User: What chemical problem does this site on a cyanobacterial aspartyl protease pose for a nanobody?

The target sequence: MQGSLGENNELLFEIRLVTTDGIDFTIDAMLDTGFSGWLTLDIQDLDGLDVQYIGTQNMQLATGEEVEFNLYTGSIYFDRQEVNIIIHAALGIPQVLLGRQLLINRRLVVDISSSILTLGETTES

The starting nanobody: EVQLVESGGGVVQPGGSLRLSCVASRIFSEGYAMAWYRQTPGNQRDWLATIVGFDNINYADSVKGRFTVSRDNAKNTVYLQMNSLRPEDTALYYCRDFFDDYWGQGTLVTVSS

Here is the predicted structure of the unmutated complex.
């Protein structure tokens, strides 16, 4: 999977959000290796997504701030595959984040000098 | 494919206790999530409780303080301990794997008044 670097070298990967009406959106989400889940969204961005509420989780952000996230099950397309995930949603989330659960069994390569960002499989022959 | 098998349902008097089990066919991990639901005839399935990873557990208000979720990783099993049972808890109880969106077949709990 190819990613892209943002203007401040943000690690961006494309995802497609699954909606209830079948008109899905493609967005760039920022990889945050400090986030232990799958995906964060602003709670207002959940409108129209095919999601189900399953509770809450308190998490500490990299800033040290404690945030209570609402948890939802949903689906995204990531690396050409539909994956079932848990979405962490709270009010005032400025950036869609991808977390470490999407890196499981993957090899992340980041080379800022060459503008290389890739996510591959860890199994090599 | 994940296949889920619920067990432990039965008939109990009001105020009684039951422990339900949900056996998964795949190994649990920090990212694994399962939940308990119940359904009465003619109604949608109601969410009861969710476990995410090993220690993030959430309950619906209707069961909070009476029901407890736990996990045994060696047995690939999630439990629902149900205490202080009431006639309105009579339902078919399901476990669900959120990543493959599979439901178990359900286990019947009857609380007879």
């Amino acid at each position: 999977m190819q990613g892209s670097l943002g203007e401040n070298n943000e690690l961006l990967f494309e995802i497609r959000l699954v909606t209830t009406d079948g008109i899905d959106f493609t967005i760039d989400a920022m990889l945050d290796t400090g986030f232990s889940g799958w995906l964060t969204l602003d709670i207002q961005d959940l409108d129209g997504l095919d999601v189900q509420y399953i509770g809450t989780q308190n998490m500490q952000l990299a800033t040290g701030e404690e945030v209570e996230f609402n948890l939802y099950t949903g689906s995204i397309y990531f690396d050409r595959q539909e994956v079932n995930i848990i979405i962490h949603a709270a009010l005032g989330i400025p950036q869609v984040l991808l977390g470490r659960q999407l890196l499981i069994n993957r090899r992340l390569v980041v080379d800022i000098s060459s503008s290389i960002l890739t996510l591959g499989e860890t199994t090599e022959s | 494919e994940v296949q889920l098998v619920e067990s432990g349902g039965g008939v109990v008097q009001p105020g009684g206790s039951l422990r339900l089990s949900c056996v998964a066919s795949r190994i649990f991990s920090e990212g694994y999530a399962m939940a308990w639901y119940r359904q009465t005839p003619g109604n949608q399935r109601d969410w009861l409780a969710t476990i995410v990873g090993f220690d993030n557990i959430n309950y619906a208000d209707s069961v909070k303080g009476r029901f407890t979720v736990s996990r045994d990783n060696a047995k690939n099993t999630v439990y629902l301990q149900m205490n202080s049972l009431r006639p309105e808890d009579t339902a078919l109880y399901y476990c669900r794997d959120f990543f493959d969106d599979y439901w178990g077949q359900g286990t019947l709990v009857t609380v007879s008044s």

Expert: The site consists largely of strands, with isoleucine, leucine and a nearby loop tryptophan set among polar groups. A binder must cover the greasy side chains while compensating any polar group it takes away from water. All structures and binding effects here are computed, not measured. Numbering runs sequentially along each chain, without an antibody scheme.

User: In the binder's CDR3, Phe99 rests against target Trp38, Asn84, Ile85 and Ile86. What does Phe99Asp do?

Expert: It is predicted to weaken binding, so the starting design remains the running best. No reliable pose emerges, but a carboxylate probably pays heavily for shedding water in this mostly hydrophobic patch.

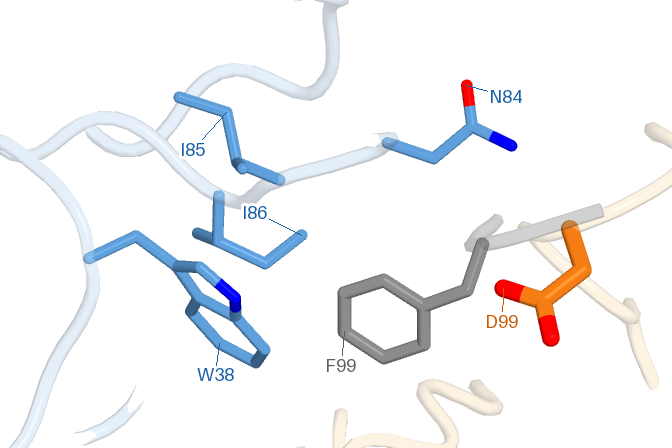
Phe99Asp, with the old side chain gray, the new one orange, and target Trp38, Asn84, Ile85 and Ile86 blue. Here and below, any dashes link polar atoms that lie close in one sampled model; the discussion ignores those that don't recur across predictions.

User: What about Phe99Tyr at that patch, with Arg96Gly and Asp101Pro? Binder Arg96 grazes target Gln52, and binder Asp101 grazes target Asn84.

Expert: This mutant is a poorer predicted binder, and its placement is uncertain. Glycine and proline could reshape CDR3, or the added hydroxyl could fit badly; their effects cannot be separated.

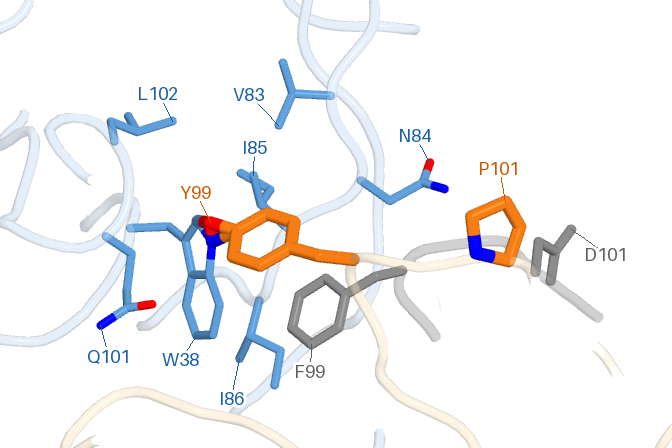
Phe99Tyr and Asp101Pro near target Trp38, Asn84, Ile85 and Ile86.

User: Suppose Phe99Arg comes with Thr50Ser and Asn56Arg. In CDR2, Thr50 brushes target Ile54 and Asn56 lies against target Gln57.

Expert: Predicted binding weakens, with no dependable pose. A charge facing the hydrophobic patch is a plausible cause, though either CDR2 replacement may contribute.

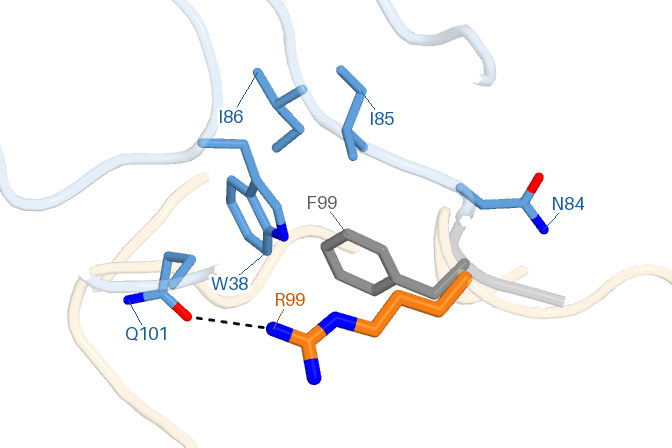
Phe99Arg beside target Trp38, Asn84, Ile85 and Ile86.

User: Gly31 in CDR1 makes only glancing contact with target Trp38 and Gln101. How does Gly31Tyr fare?

Expert: It gives a poorer predicted binder whose contacts are unresolved. The ring may lack room, or the loop may need glycine's backbone freedom.

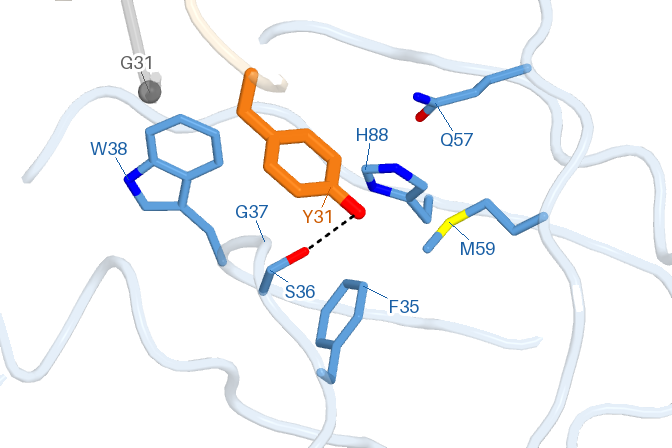
Gly31Tyr with target Phe35, Ser36, Gly37 and Trp38.

User: And Gly31Glu, at the same spot?

Expert: Glutamate is also predicted to weaken binding, and the mutant has no settled pose. Two such different side chains faring alike suggests that losing glycine itself matters.

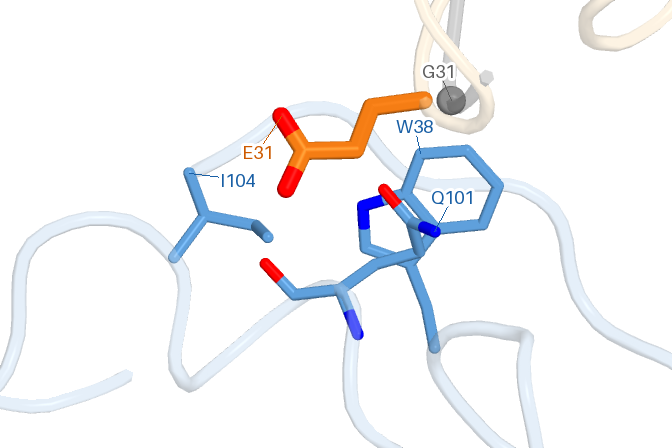
Gly31Glu laid onto the running best's pose, near target Trp38, Gln101 and Ile104.

User: Asn58 in CDR2 contacts target Gly55 and Thr56, hydrogen bonding to the latter's backbone. What happens with Asn58Leu?

Expert: Binding is predicted to weaken. The new arrangement is unclear, but leucine's side chain cannot hydrogen bond, so it probably leaves the target backbone without a partner.

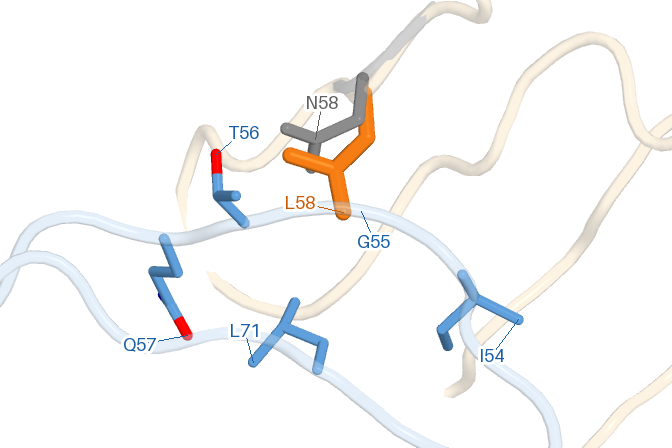
Asn58Leu overlaid on the running best's pose, beside target Gly55 and Thr56.

User: How about Val52Ile with Phe98Gln? Val52 in CDR2 just reaches target Leu71 and Ile86, while Phe98 in CDR3 covers target Ile54 and Thr73.

Expert: The pair makes a poorer predicted binder that cannot be placed reliably. Losing the ring over target Ile54 may cost packing, although neither replacement is tested alone.

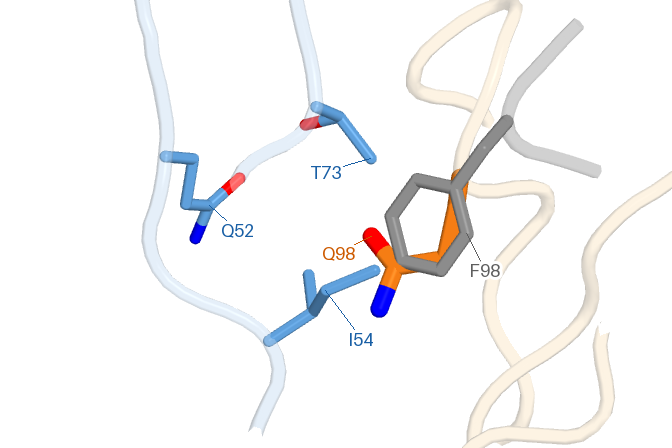
Phe98Gln with target Gln52, Ile54 and Thr73.

User: Binder Asp101 only skims target Asn84. What does Asp101Ser change?

Expert: Predicted binding is essentially unchanged, and the starting design stays the running best. Serine hydrogen bonds to target Asn84, but that bond may merely substitute for one to water.

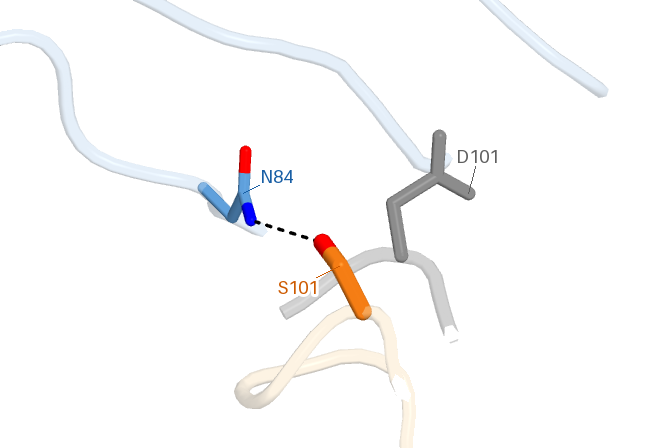
Asp101Ser beside target Asn84.

User: Back at binder Val52, with its light touch on target Leu71 and Ile86, what does Val52Leu do?

Expert: It is predicted to strengthen binding, and this mutant becomes the running best. Leucine settles against target Trp38. Its longer reach probably closes a hydrophobic gap that valine leaves open.

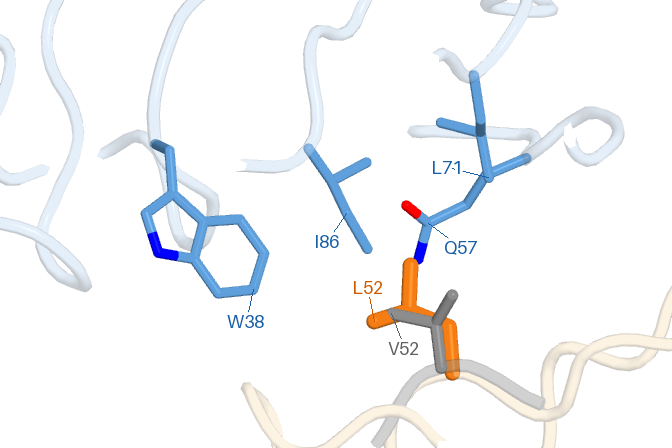
Val52Leu among target Trp38, Gln57, Leu71 and Ile86.

User: On that design, what about Phe54Asp with Phe99Ile? Phe54 in CDR2 has no lasting target contact, and binder Phe99 still occupies the patch around target Trp38.

Expert: This is a far poorer predicted binder, with no trustworthy pose. The contacts do not reveal which replacement is responsible: one adds charge to CDR2, while the other reshapes a hydrophobic contact.

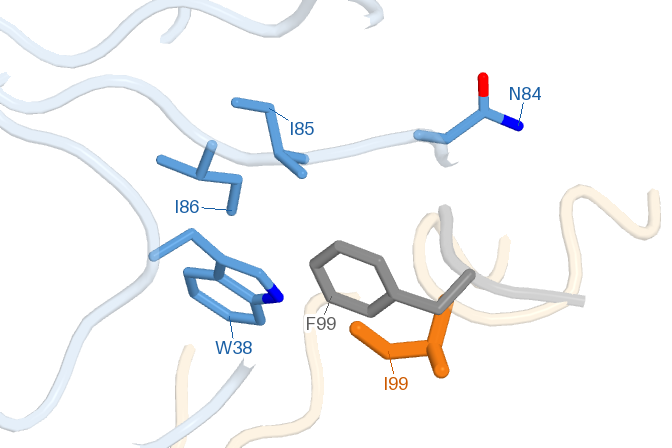
Phe99Ile laid onto the running best's pose, with target Trp38, Asn84, Ile85 and Ile86.

User: What of Asn58Ser with Phe98His? Binder Asn58 touches target Gly55 and hydrogen bonds to Thr56 of the target; binder Phe98 covers target Ile54 and Thr73.

Expert: Together they give a better predicted binder, and both join Val52Leu in the running best. Serine retains the contact with target Gly55 and the bond to the backbone of target Thr56, while histidine touches the same residues as phenylalanine. Smaller side chains may do these jobs more comfortably, but neither earns separate credit.

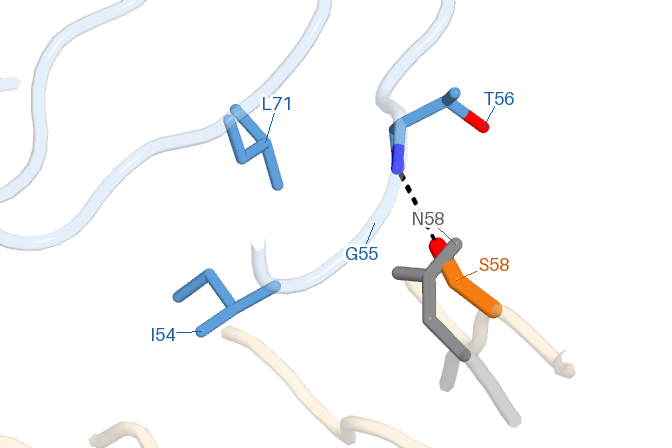
Asn58Ser alongside target Ile54, Gly55 and Thr56.

User: In the binder, Leu52 now leans on target Leu71, Asn56 contacts target Gln57, and both Asn56 and Ser58 bond to the backbone of target Thr56. What follows from Leu52Ile, Asn56Phe and Ser58Leu?

Expert: They are predicted to weaken binding greatly. No clear pose results, but both side chains that bond to that backbone become nonpolar, a likely cost.

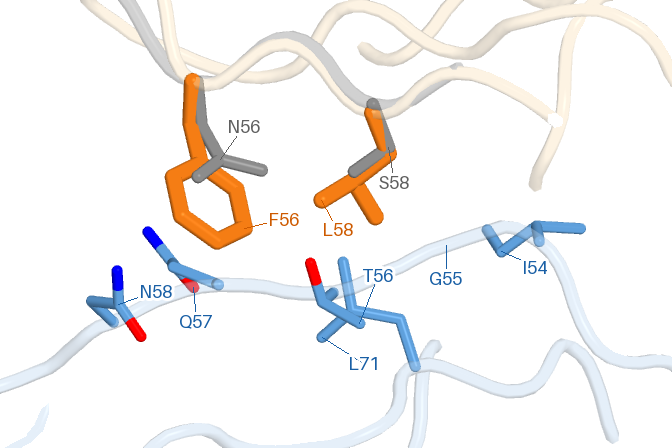
Asn56Phe and Ser58Leu overlaid on the running best's pose, near target Gly55, Thr56 and Gln57.

User: Binder Gly31 still grazes target Trp38 and Gln101. How does Gly31Ser compare?

Expert: It is a poorer predicted binder. Serine packs against both target residues, so the contacts do not explain the loss. As with tyrosine and glutamate, the loop may miss glycine's flexibility.

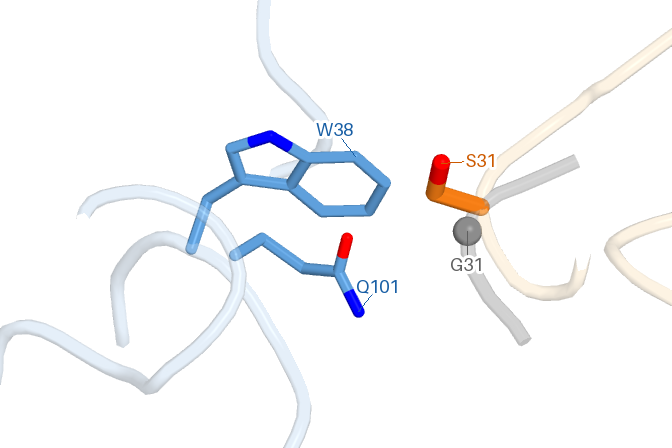
Gly31Ser beside target Trp38 and Gln101.

User: What about Thr50Ser, Leu52Arg and Ser58Lys? Binder Thr50 now rests on target Ile54 and bonds to its backbone; the other two meet target Leu71 and the Gly55 to Thr56 stretch, respectively.

Expert: Predicted binding weakens sharply, and the placement is uncertain. Long cationic side chains probably suit neither the hydrophobic contact nor the close approach to the strand, though the loss of threonine's methyl may also count.

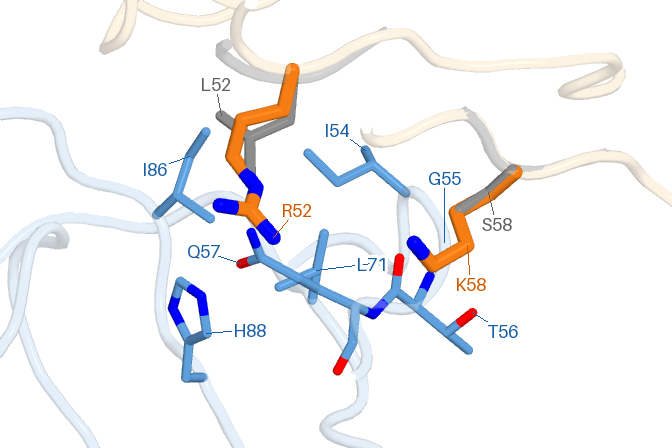
Leu52Arg and Ser58Lys laid onto the running best's pose, with target Gly55, Thr56, Leu71 and Ile86.

User: And Gly31Arg with Phe99Trp? The glycine skims target Trp38 and Gln101, and the phenylalanine contacts target Trp38 and Asn84 through Ile86.

Expert: The mutant is a much poorer predicted binder, lacking a reliable pose. Losing glycine may hurt again, and two larger side chains could crowd target Trp38.

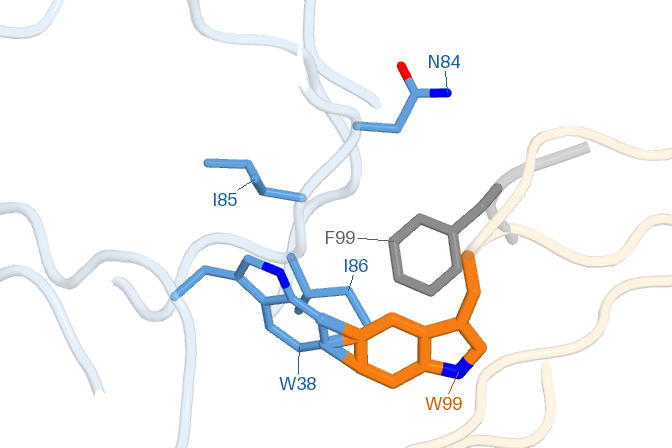
Phe99Trp with target Trp38, Asn84, Ile85 and Ile86.

User: What do Tyr32Phe, Ala33Val and Phe99Ile do? In CDR1, Tyr32 has no steady partner and Ala33 brushes target Ile86; binder Phe99 sits as before.

Expert: They are predicted to strengthen binding greatly, and all three enter the running best. Binder Val33 presses against target Trp38 and Ile86. Binder Ile99 contacts target Trp38 and Ile85, and its backbone hydrogen bonds to target Asn84. Binder Phe32 makes no steady contact.

The two branched side chains may fit around the tryptophan together, though no replacement is isolated. Phe99Ile also appears in a far poorer predicted binder, so either Phe54Asp causes that loss or isoleucine needs these different surroundings.

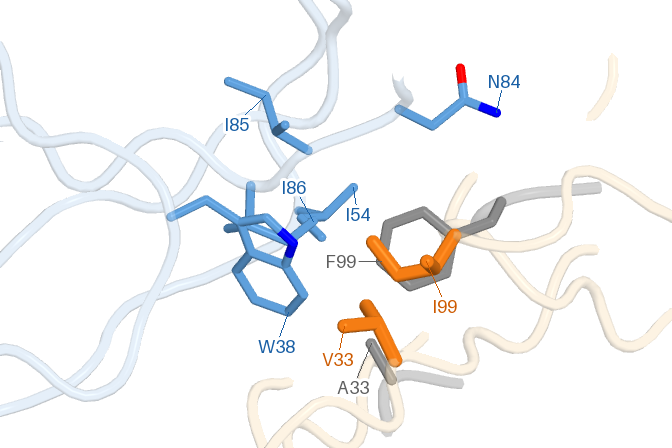
Phe99Ile and Ala33Val with target Trp38, Asn84, Ile85 and Ile86.

User: How about Gly53Ser, Asn56Thr and Asp100Asn? Binder Gly53 and Asp100 lack persistent target contacts, while binder Asn56 touches target Gln57 and bonds to the backbone of target Thr56.

Expert: Binding is predicted to weaken greatly, with no settled pose. Threonine may not reach asparagine's backbone partner, and replacing glycine could distort CDR2.

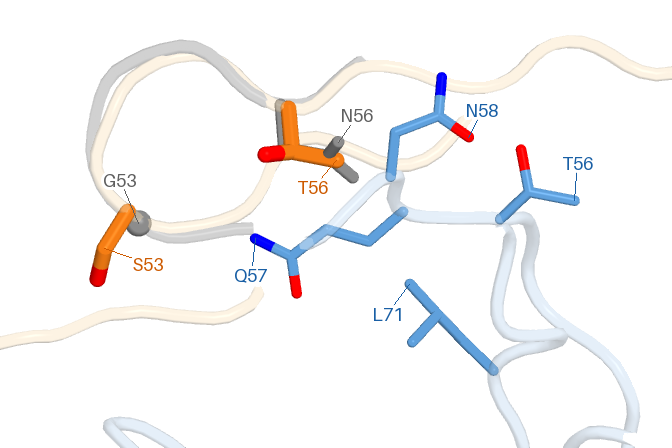
Asn56Thr and Gly53Ser overlaid on the running best's pose, near target Thr56 and Gln57.

User: What happens with Val33Ile, Asn56Arg and Ser58Met? The valine contacts target Trp38 and Ile86, and the other two bond to the backbone of target Thr56.

Expert: The result is a far poorer predicted binder whose contacts are uncertain. Long side chains probably disrupt those close hydrogen bonds, and isoleucine may overfill valine's space.

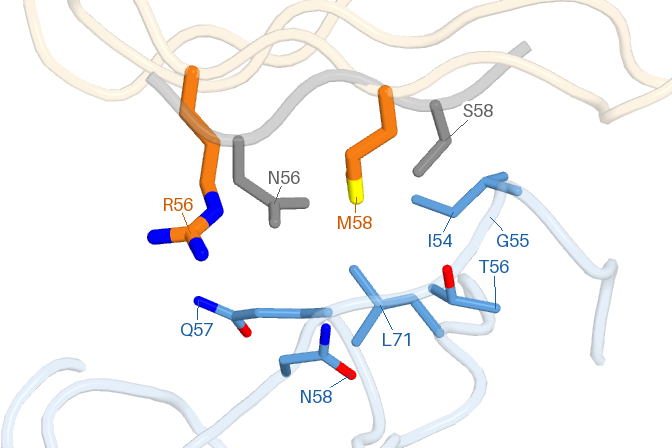
Asn56Arg and Ser58Met beside target Gly55, Thr56 and Gln57.

User: Which design comes out best overall?

Expert: The one carrying Tyr32Phe, Ala33Val, Val52Leu, Asn58Ser, Phe98His and Phe99Ile. It is a far better predicted binder than the start, with a confidently modelled interface.

Its sequence: EVQLVESGGGVVQPGGSLRLSCVASRIFSEGFVMAWYRQTPGNQRDWLATILGFDNISYADSVKGRFTVSRDNAKNTVYLQMNSLRPEDTALYYCRDHIDDYWGQGTLVTVSS

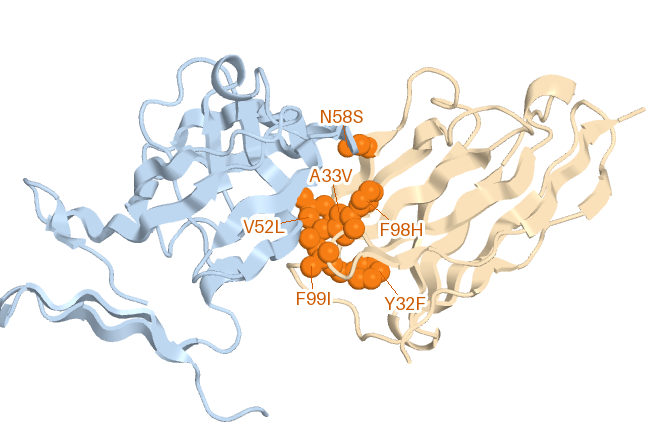
The whole final complex, with the target pale blue, the binder pale orange and side chains that differ from the start as orange spheres.

User: What does this target want from a binder?

Expert: The predictions favor medium-sized aliphatic side chains around target Trp38. Binder Val33, Leu52 and Ile99 all touch it, and also reach target Ile86, Leu71 and Ile85, respectively. Along the target strand, they favor short polar side chains: binder Thr50 bonds to the backbone of target Ile54, and binder Asn56 and Ser58 to that of target Thr56.

Around this core, binder His98 packs against and hydrogen bonds to target Thr73. In the binder's framework, Trp47 covers target Tyr53 through Gly55 and Tyr37 bonds to target Gln52, while Glu30 in CDR1 forms a salt bridge with target Arg100. These last three are never varied, so their importance is untested.

The predictions also favor keeping binder Gly31, and avoiding charge at binder positions 52 and 99 and long or nonpolar side chains at 56 and 58. Much of that evidence comes from combined replacements, so the firmest warnings are against Phe99Asp, Asn58Leu and replacing Gly31.